# A nanobody against the helical face of a DUF2285 domain

An exposed leucine lies at the center of the binding site on the DUF2285 domain-containing protein from Paracoccus, its helix also carrying an arginine and an aspartate close by. The binder is a nanobody, numbered sequentially along its chain. All structures and outcomes here are computed predictions, and none comes from an assay.

Target sequence: MQRLPLIENREPAMAREFQDQPPAGDEPTSYDKEQLTLYLRLLDADRDGAGWQEAFEIIFGIDPSEHPERAEKVFTSHLDRAKWLASSGYLELLIAGRG

Starting nanobody: QVQLVESGGGSVQAGGSLRLSCAASGNTDSIKIYGWFRQAPGKEREGVAALLTSYGFTYYADSVKGRFTVSLDNAKNTVYLQMNSLKPEDTALYYCAAIAIDLSLPGNGSVPYNYWGQGTQVTVSA

Predicted structure:
Amino acid sequence: MQRLPLIENREPAMAREFQDQPPAGDEPTSYDKEQLTLYLRLLDADRDGAGWQEAFEIIFGIDPSEHPERAEKVFTSHLDRAKWLASSGYLELLIAGRG
Amino acid sequence: QVQLVESGGGSVQAGGSLRLSCAASGNTDSIKIYGWFRQAPGKEREGVAALLTSYGFTYYADSVKGRFTVSLDNAKNTVYLQMNSLKPEDTALYYCAAIAIDLSLPGNGSVPYNYWGQGTQVTVSA
């Protein structure tokens, strides 16, 4: 499923788009802060046992079927990052610092 | 829409215990994080504890670790803050807050705590 087109305000420095995998590391990054909604939705989908292709299309807004191996790696890497952020307590700190 | 209502505040002597409750109503399935915050007079509001609804992971401010416990009763849509070994420094207005994400919105970005209760007073006397 495609995202609806963003017609107005294009801000290239405001990266709402995602990378193939989150930057690695043992501390939260600016990328992690930009993707908090996505991480929270991934955690819900995982808890609910959703199939990754359906969850990927809903959450990332992209049809996974044309490049399913790449899409699965995107899904898995972001879910793994979200789980790490949640289990480390950093997810709550990232959200608390937004506003 | 989500509404949050705190209860359980009061006055207690140092070393005592209190349990705060926060009853959530409305679109509670949309709630991803519950948070407890507090604000003492003349101070900035600070985070005290948080709970991630999807896995039940919890976070605590260093000043309350080992003394406070956050928990969730999903059946009642009620989050609790058990406060033990209370100190005068814990005196504050305590707020329940939630991060709720509407699934009809686009799937990325950052979100603030977007729902807040009215607060419940906790007073700890020496």

That leucine, L40, meets the binder's K32 and I33 in CDR1 and I101 in CDR3. CDR2 reaches the target's L43, D46 and R47 and a second patch from A86 to E92, while CDR3 runs along E34, T37 and R41. Each trial edits the baseline, the best design so far.

## The CDR3 flank and the CDR2 turn

Trial 1 makes V111P in CDR3, where the valine rests on the target's T37. Against the baseline, predicted binding is stronger. The proline keeps T37 and adds the neighboring L36, and its ring may also steady the loop. V111P is carried forward.

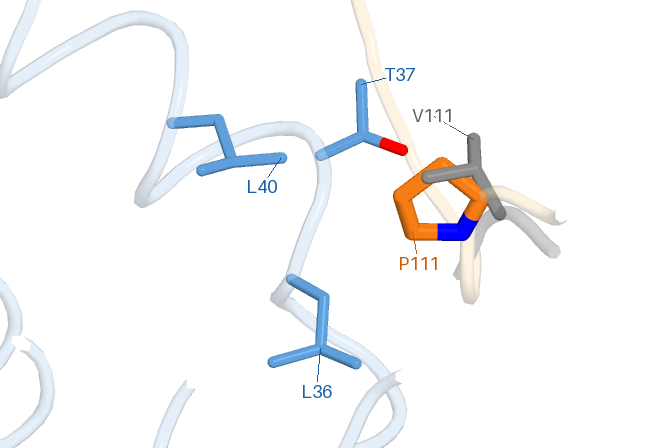
V111P beside the target's L36, T37 and L40, with the old side chain gray, the new one orange and target residues blue. The close-ups each come from a single predicted structure, whose polar contacts are dashed; a bond that most other predictions lack is treated as absent in the text.

Trial 2, S54W, replaces a CDR2 serine lying against the target's L43. Once it is made, the modelled interaction is undermined. The tryptophan reaches L40, L43, R47 and L91 and hydrogen-bonds to D44, but the pose shifts, and the binder's K32, I33 and I101 each lose packing. The ring probably fits only by displacing the nanobody.

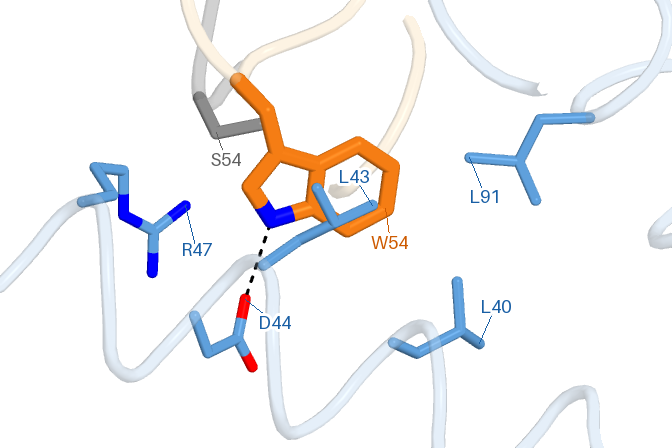
S54W with the target's L40, L43, D44, R47 and L91.

Trial 3 combines S54A+L103P, changing the same serine and a CDR3 leucine that leans on the target's R41. The predicted effect is favorable. Alanine still meets L43, whereas the proline has no steady contact and the binder's L105 loses a backbone hydrogen bond to R41. A small nonpolar group may suit L43, or proline may shape the loop, but neither edit can be credited alone. Both enter the baseline.

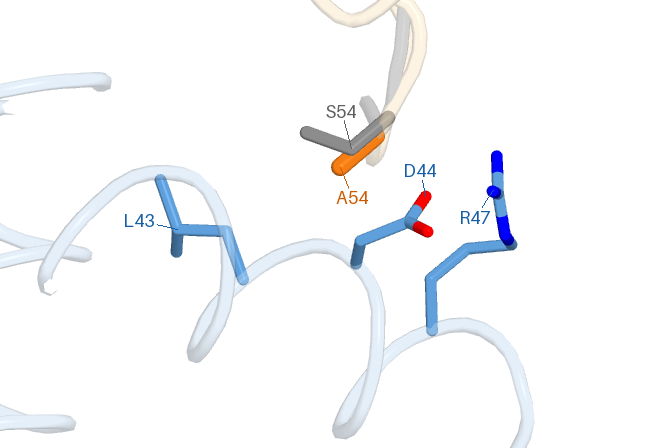
S54A with the target's L43, D44 and R47.

Trial 4 makes P103Y at that proline, which has no regular partner on the target. The binder's predicted hold loosens. Tyrosine does restore packing on the target's R41, so the contacts do not explain the decline; losing proline's backbone restraint is one possibility.

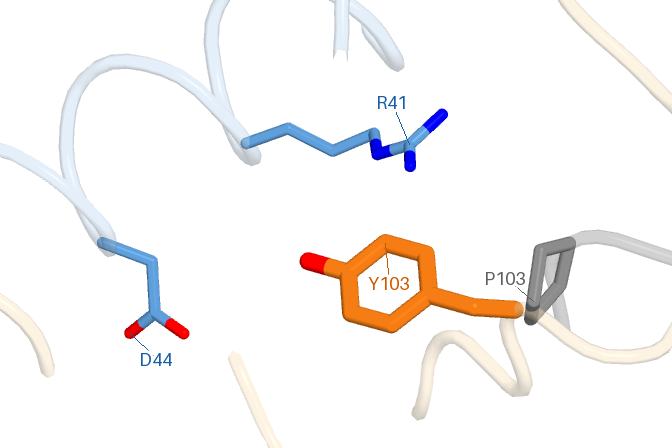
P103Y with the target's R41 and D44.

Trial 5 is Y55W+S110N. The binder's Y55 hydrogen-bonds to the target's D46 and the backbone of R47, and packs on R47, while S110 only grazes K33, L36, L94 and I95. Relative to the baseline, computed binding is weaker. Tryptophan lies against D46 and R47 without either hydrogen bond, and asparagine bonds to the target's R98. The missing tyrosine hydroxyl is a plausible cost, although the edits are not separated.

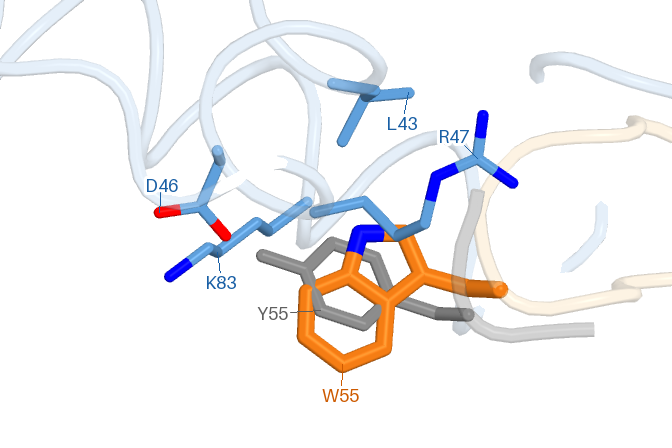
Y55W with the target's L43, D46, R47 and K83.

Trial 6, A54Q, lengthens the alanine that touches the target's L43. The predicted interaction is badly undermined. Glutamine packs on L43 and D44 and hydrogen-bonds to D44 and the backbone of L40, yet the pose shifts and the binder's A50 leaves the target's E92. Together with S54W, this suggests that position 54 has room only for a small side chain, whatever bonds a larger one offers.

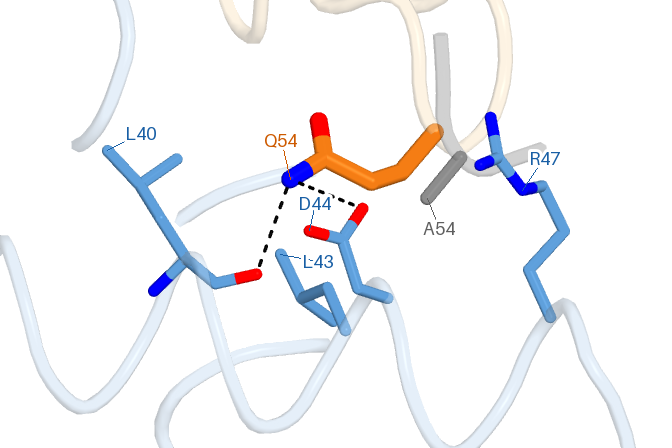
A54Q with the target's L40, L43, D44 and R47.

## The middle of CDR3

Trial 7 introduces P106Y+G109W. The proline just brushes the target's A13, and the glycine forms a backbone-to-backbone hydrogen bond with E34. The prediction is strongly unfavorable. In a shifted pose, tyrosine meets the target's G61 and tryptophan meets R16, Q35 and L38; the E34 bond is gone, and the binder's I99 leaves the target's I95. Bulk at 109 may keep the loop from the helix, though the tyrosine could share the blame.

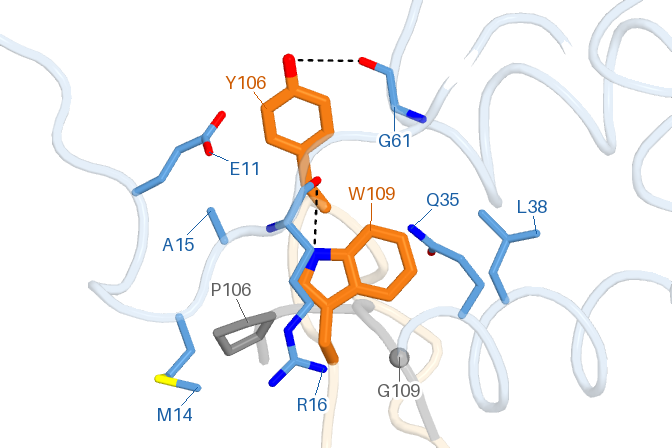
G109W and P106Y, with the old binder laid onto the new pose, among target residues including R16, Q35, L38 and G61.

Trial 8 makes G107Y, at a glycine in faint contact with the target's T37. The modelled hold is essentially unchanged. Tyrosine packs against R16, E34, Q35 and T37 and hydrogen-bonds to the backbone of E34 and Q35. These gains may be offset by the cost of burying polar surface or constraining the loop. The baseline keeps its glycine.

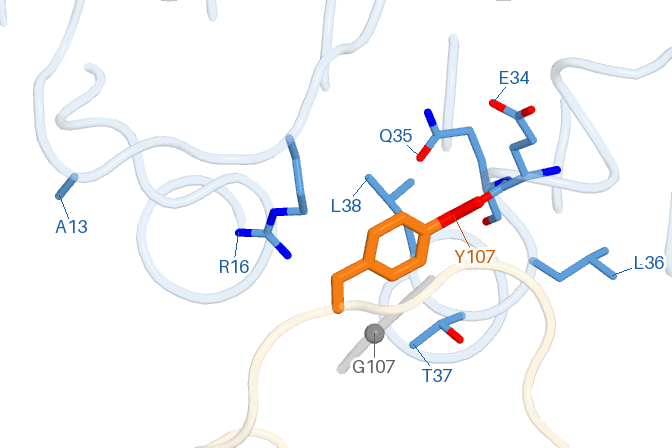
G107Y with target residues including R16, E34, Q35 and T37.

Trial 9, P106V, changes only the proline near the target's A13. Predicted binding is about equivalent to the baseline's. Valine merely skims the target's R41, so neither side chain seems to contribute much in this design. The proline stays.

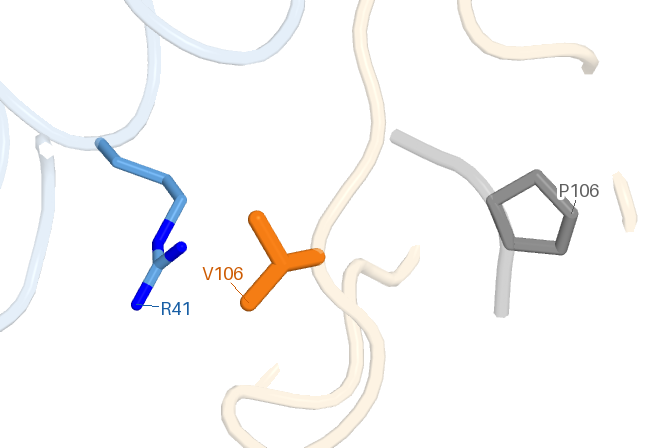
P106V near the target's R41, with the old binder laid onto the new pose.

## Along the helix from K33 to D44

Trial 10 makes I101M in CDR3, where isoleucine spans the target's T37, L40 and R41. The computed interaction is greatly weakened. Methionine retains L40 and R41 but not T37; the binder's K32 also leaves L40, and Y59 loses its hydrogen bond to the target's A86. A compact, branched side chain probably fills this spot better than a flexible, linear one.

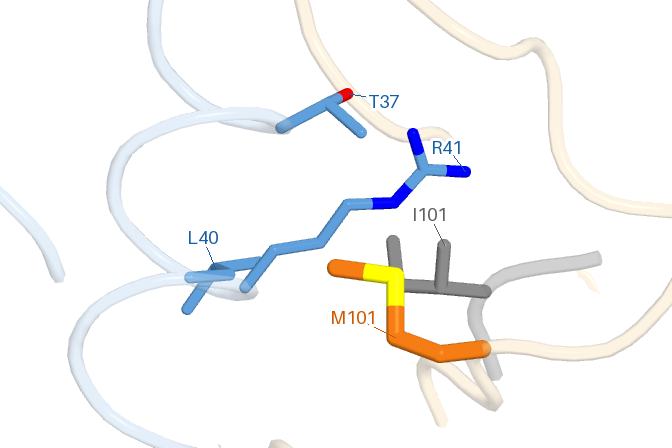
I101M with the target's T37, L40 and R41.

Trial 11, S110V, replaces the serine that sits loosely beside the target's K33, L36, L94 and I95. The predicted effect is strongly favorable. Valine packs on K33, L36 and I95, and the binder's P111 gains L40, although A50 loses the target's E92. Two aliphatic residues and a lysine's hydrocarbon stem make a largely nonpolar niche, which likely suits methyl groups better than a hydroxyl. S110V joins the baseline.

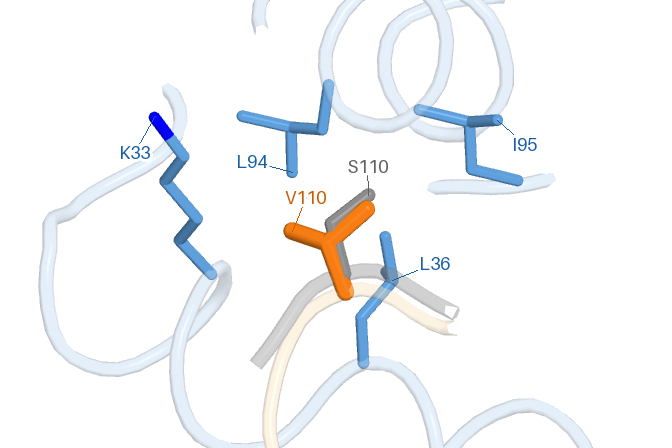
S110V with the target's K33, L36, L94 and I95.

Trial 12 makes K32L in CDR1. The binder's lysine lies on the target's L40 and D44 and forms a salt bridge with D44. The predicted hold loosens sharply. Leucine touches both residues but cannot pair with the charge, and the binder's Y55 and Y59 lose hydrogen bonds to the target's backbone. Covering the aspartate without a countercharge is probably costly.

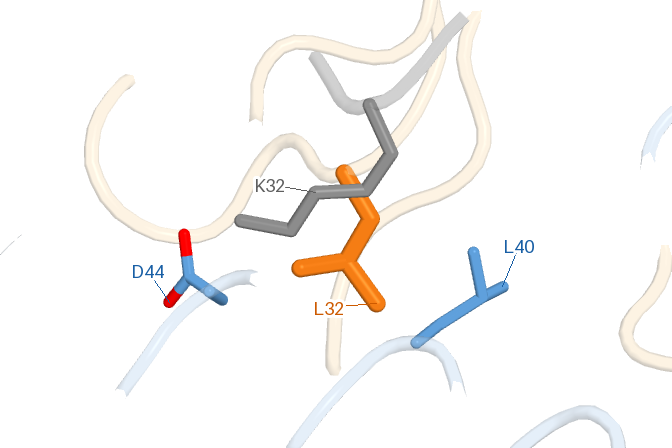
K32L with the target's L40 and D44.

Trial 13, P111F, enlarges the proline now seated on the target's L36 and L40. Compared with the baseline, modelled binding is far weaker. Phenylalanine keeps both and adds T37 and I95, but the pose shifts, breaking the backbone bond between the binder's G109 and the target's E34. A site that accepts valine and prefers proline appears too tight for an aromatic ring.

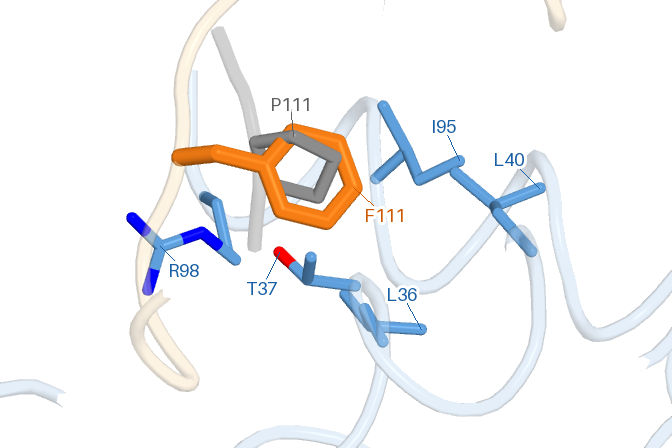
P111F with the target's L36, T37, L40, I95 and R98.

Trial 14 pairs I99T+P103D. The isoleucine packs on the target's I95, and the proline hardly reaches R41. The predicted interaction is severely undermined. Aspartate forms a salt bridge with R41, but threonine retains little contact with I95, and the binder's P106 and P111 leave R41 and L40 respectively. Lost nonpolar packing, a freer loop or both may outweigh the new charge pair.

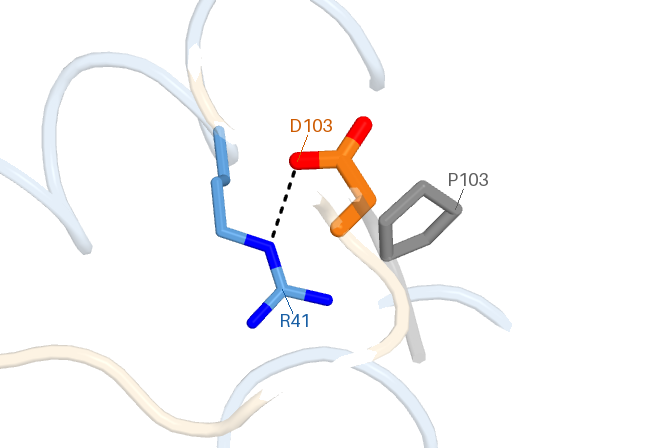
P103D with the target's R41.

Trial 15 makes G109E, at the glycine whose backbone hydrogen-bonds to the target's E34 and T37. The computed effect is strongly unfavorable. Only a bond to T37 survives, and the binder's I33 leaves L40 while I101 and P106 leave R41. Close approach to this helix seems to require glycine, consistent with trial 7, and repulsion from E34 may add to the penalty.

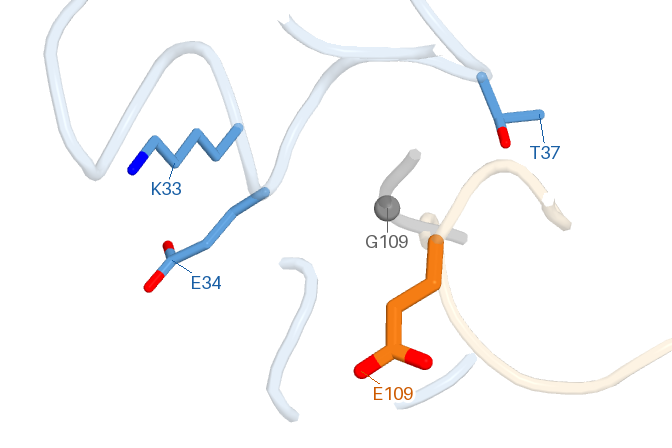
G109E with the target's K33, E34 and T37.

Trial 16, I33P, replaces the CDR1 isoleucine that rests on the target's L40. The predicted hold loosens greatly. No reliable binding pose emerges, so new contacts cannot be described. Proline may distort CDR1 as well as remove packing.

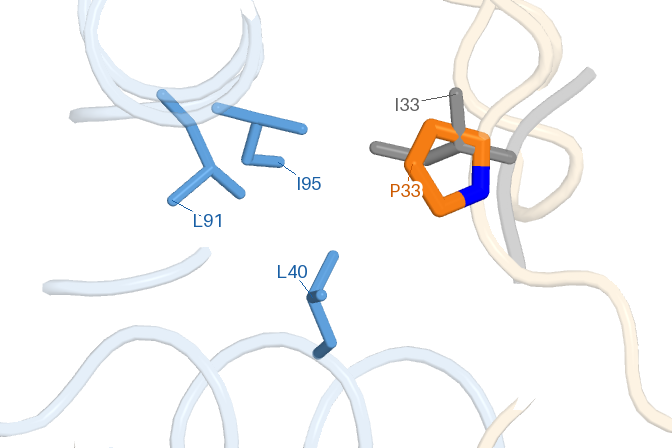
I33P with the target's L40, L91 and I95.

## The interface as a whole

The best design carries S54A+L103P+S110V+V111P. It is predicted to bind far better than the starting nanobody, and its interface is modelled with confidence.

Final nanobody: QVQLVESGGGSVQAGGSLRLSCAASGNTDSIKIYGWFRQAPGKEREGVAALLTAYGFTYYADSVKGRFTVSLDNAKNTVYLQMNSLKPEDTALYYCAAIAIDPSLPGNGVPPYNYWGQGTQVTVSA

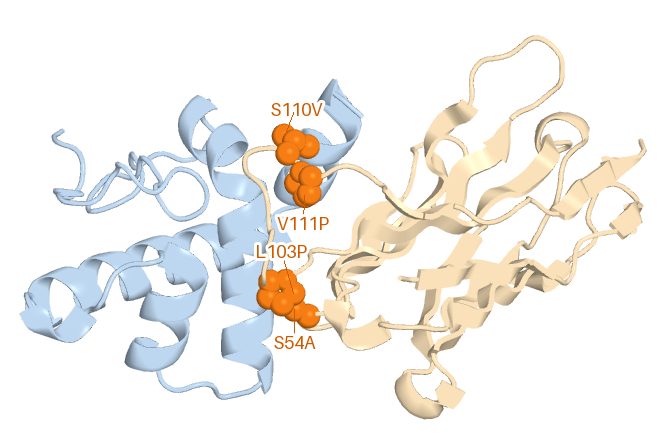
The final complex, with the target pale blue, the binder pale orange and side chains that differ from the start shown as orange spheres.

The predictions favor compact, nonpolar side chains over the target's L36, L40 and I95: the binder's I33, I101, V110 and P111, and probably I99. Around these, they favor lysine at 32 to pair with the target's D44 and glycine at 109 for backbone bonds to E34 and T37. Position 54 needs a small residue against the target's L43. Tyrosine at 55 and proline at 103 are reasonable to keep, though the evidence is less direct. The binder's F57 and Y59 cover the target's A86 to E92 patch but are untested, while 106 and 107 each tolerate a substitution without gain.

The predictions argue against bulk at 54, 109 and 111, methionine at 101, proline at 33 and loss of the charge at 32. Extra contacts, even hydrogen bonds or a salt bridge, bring no predicted benefit here when they come at the expense of the pose or the packing around the target's L40.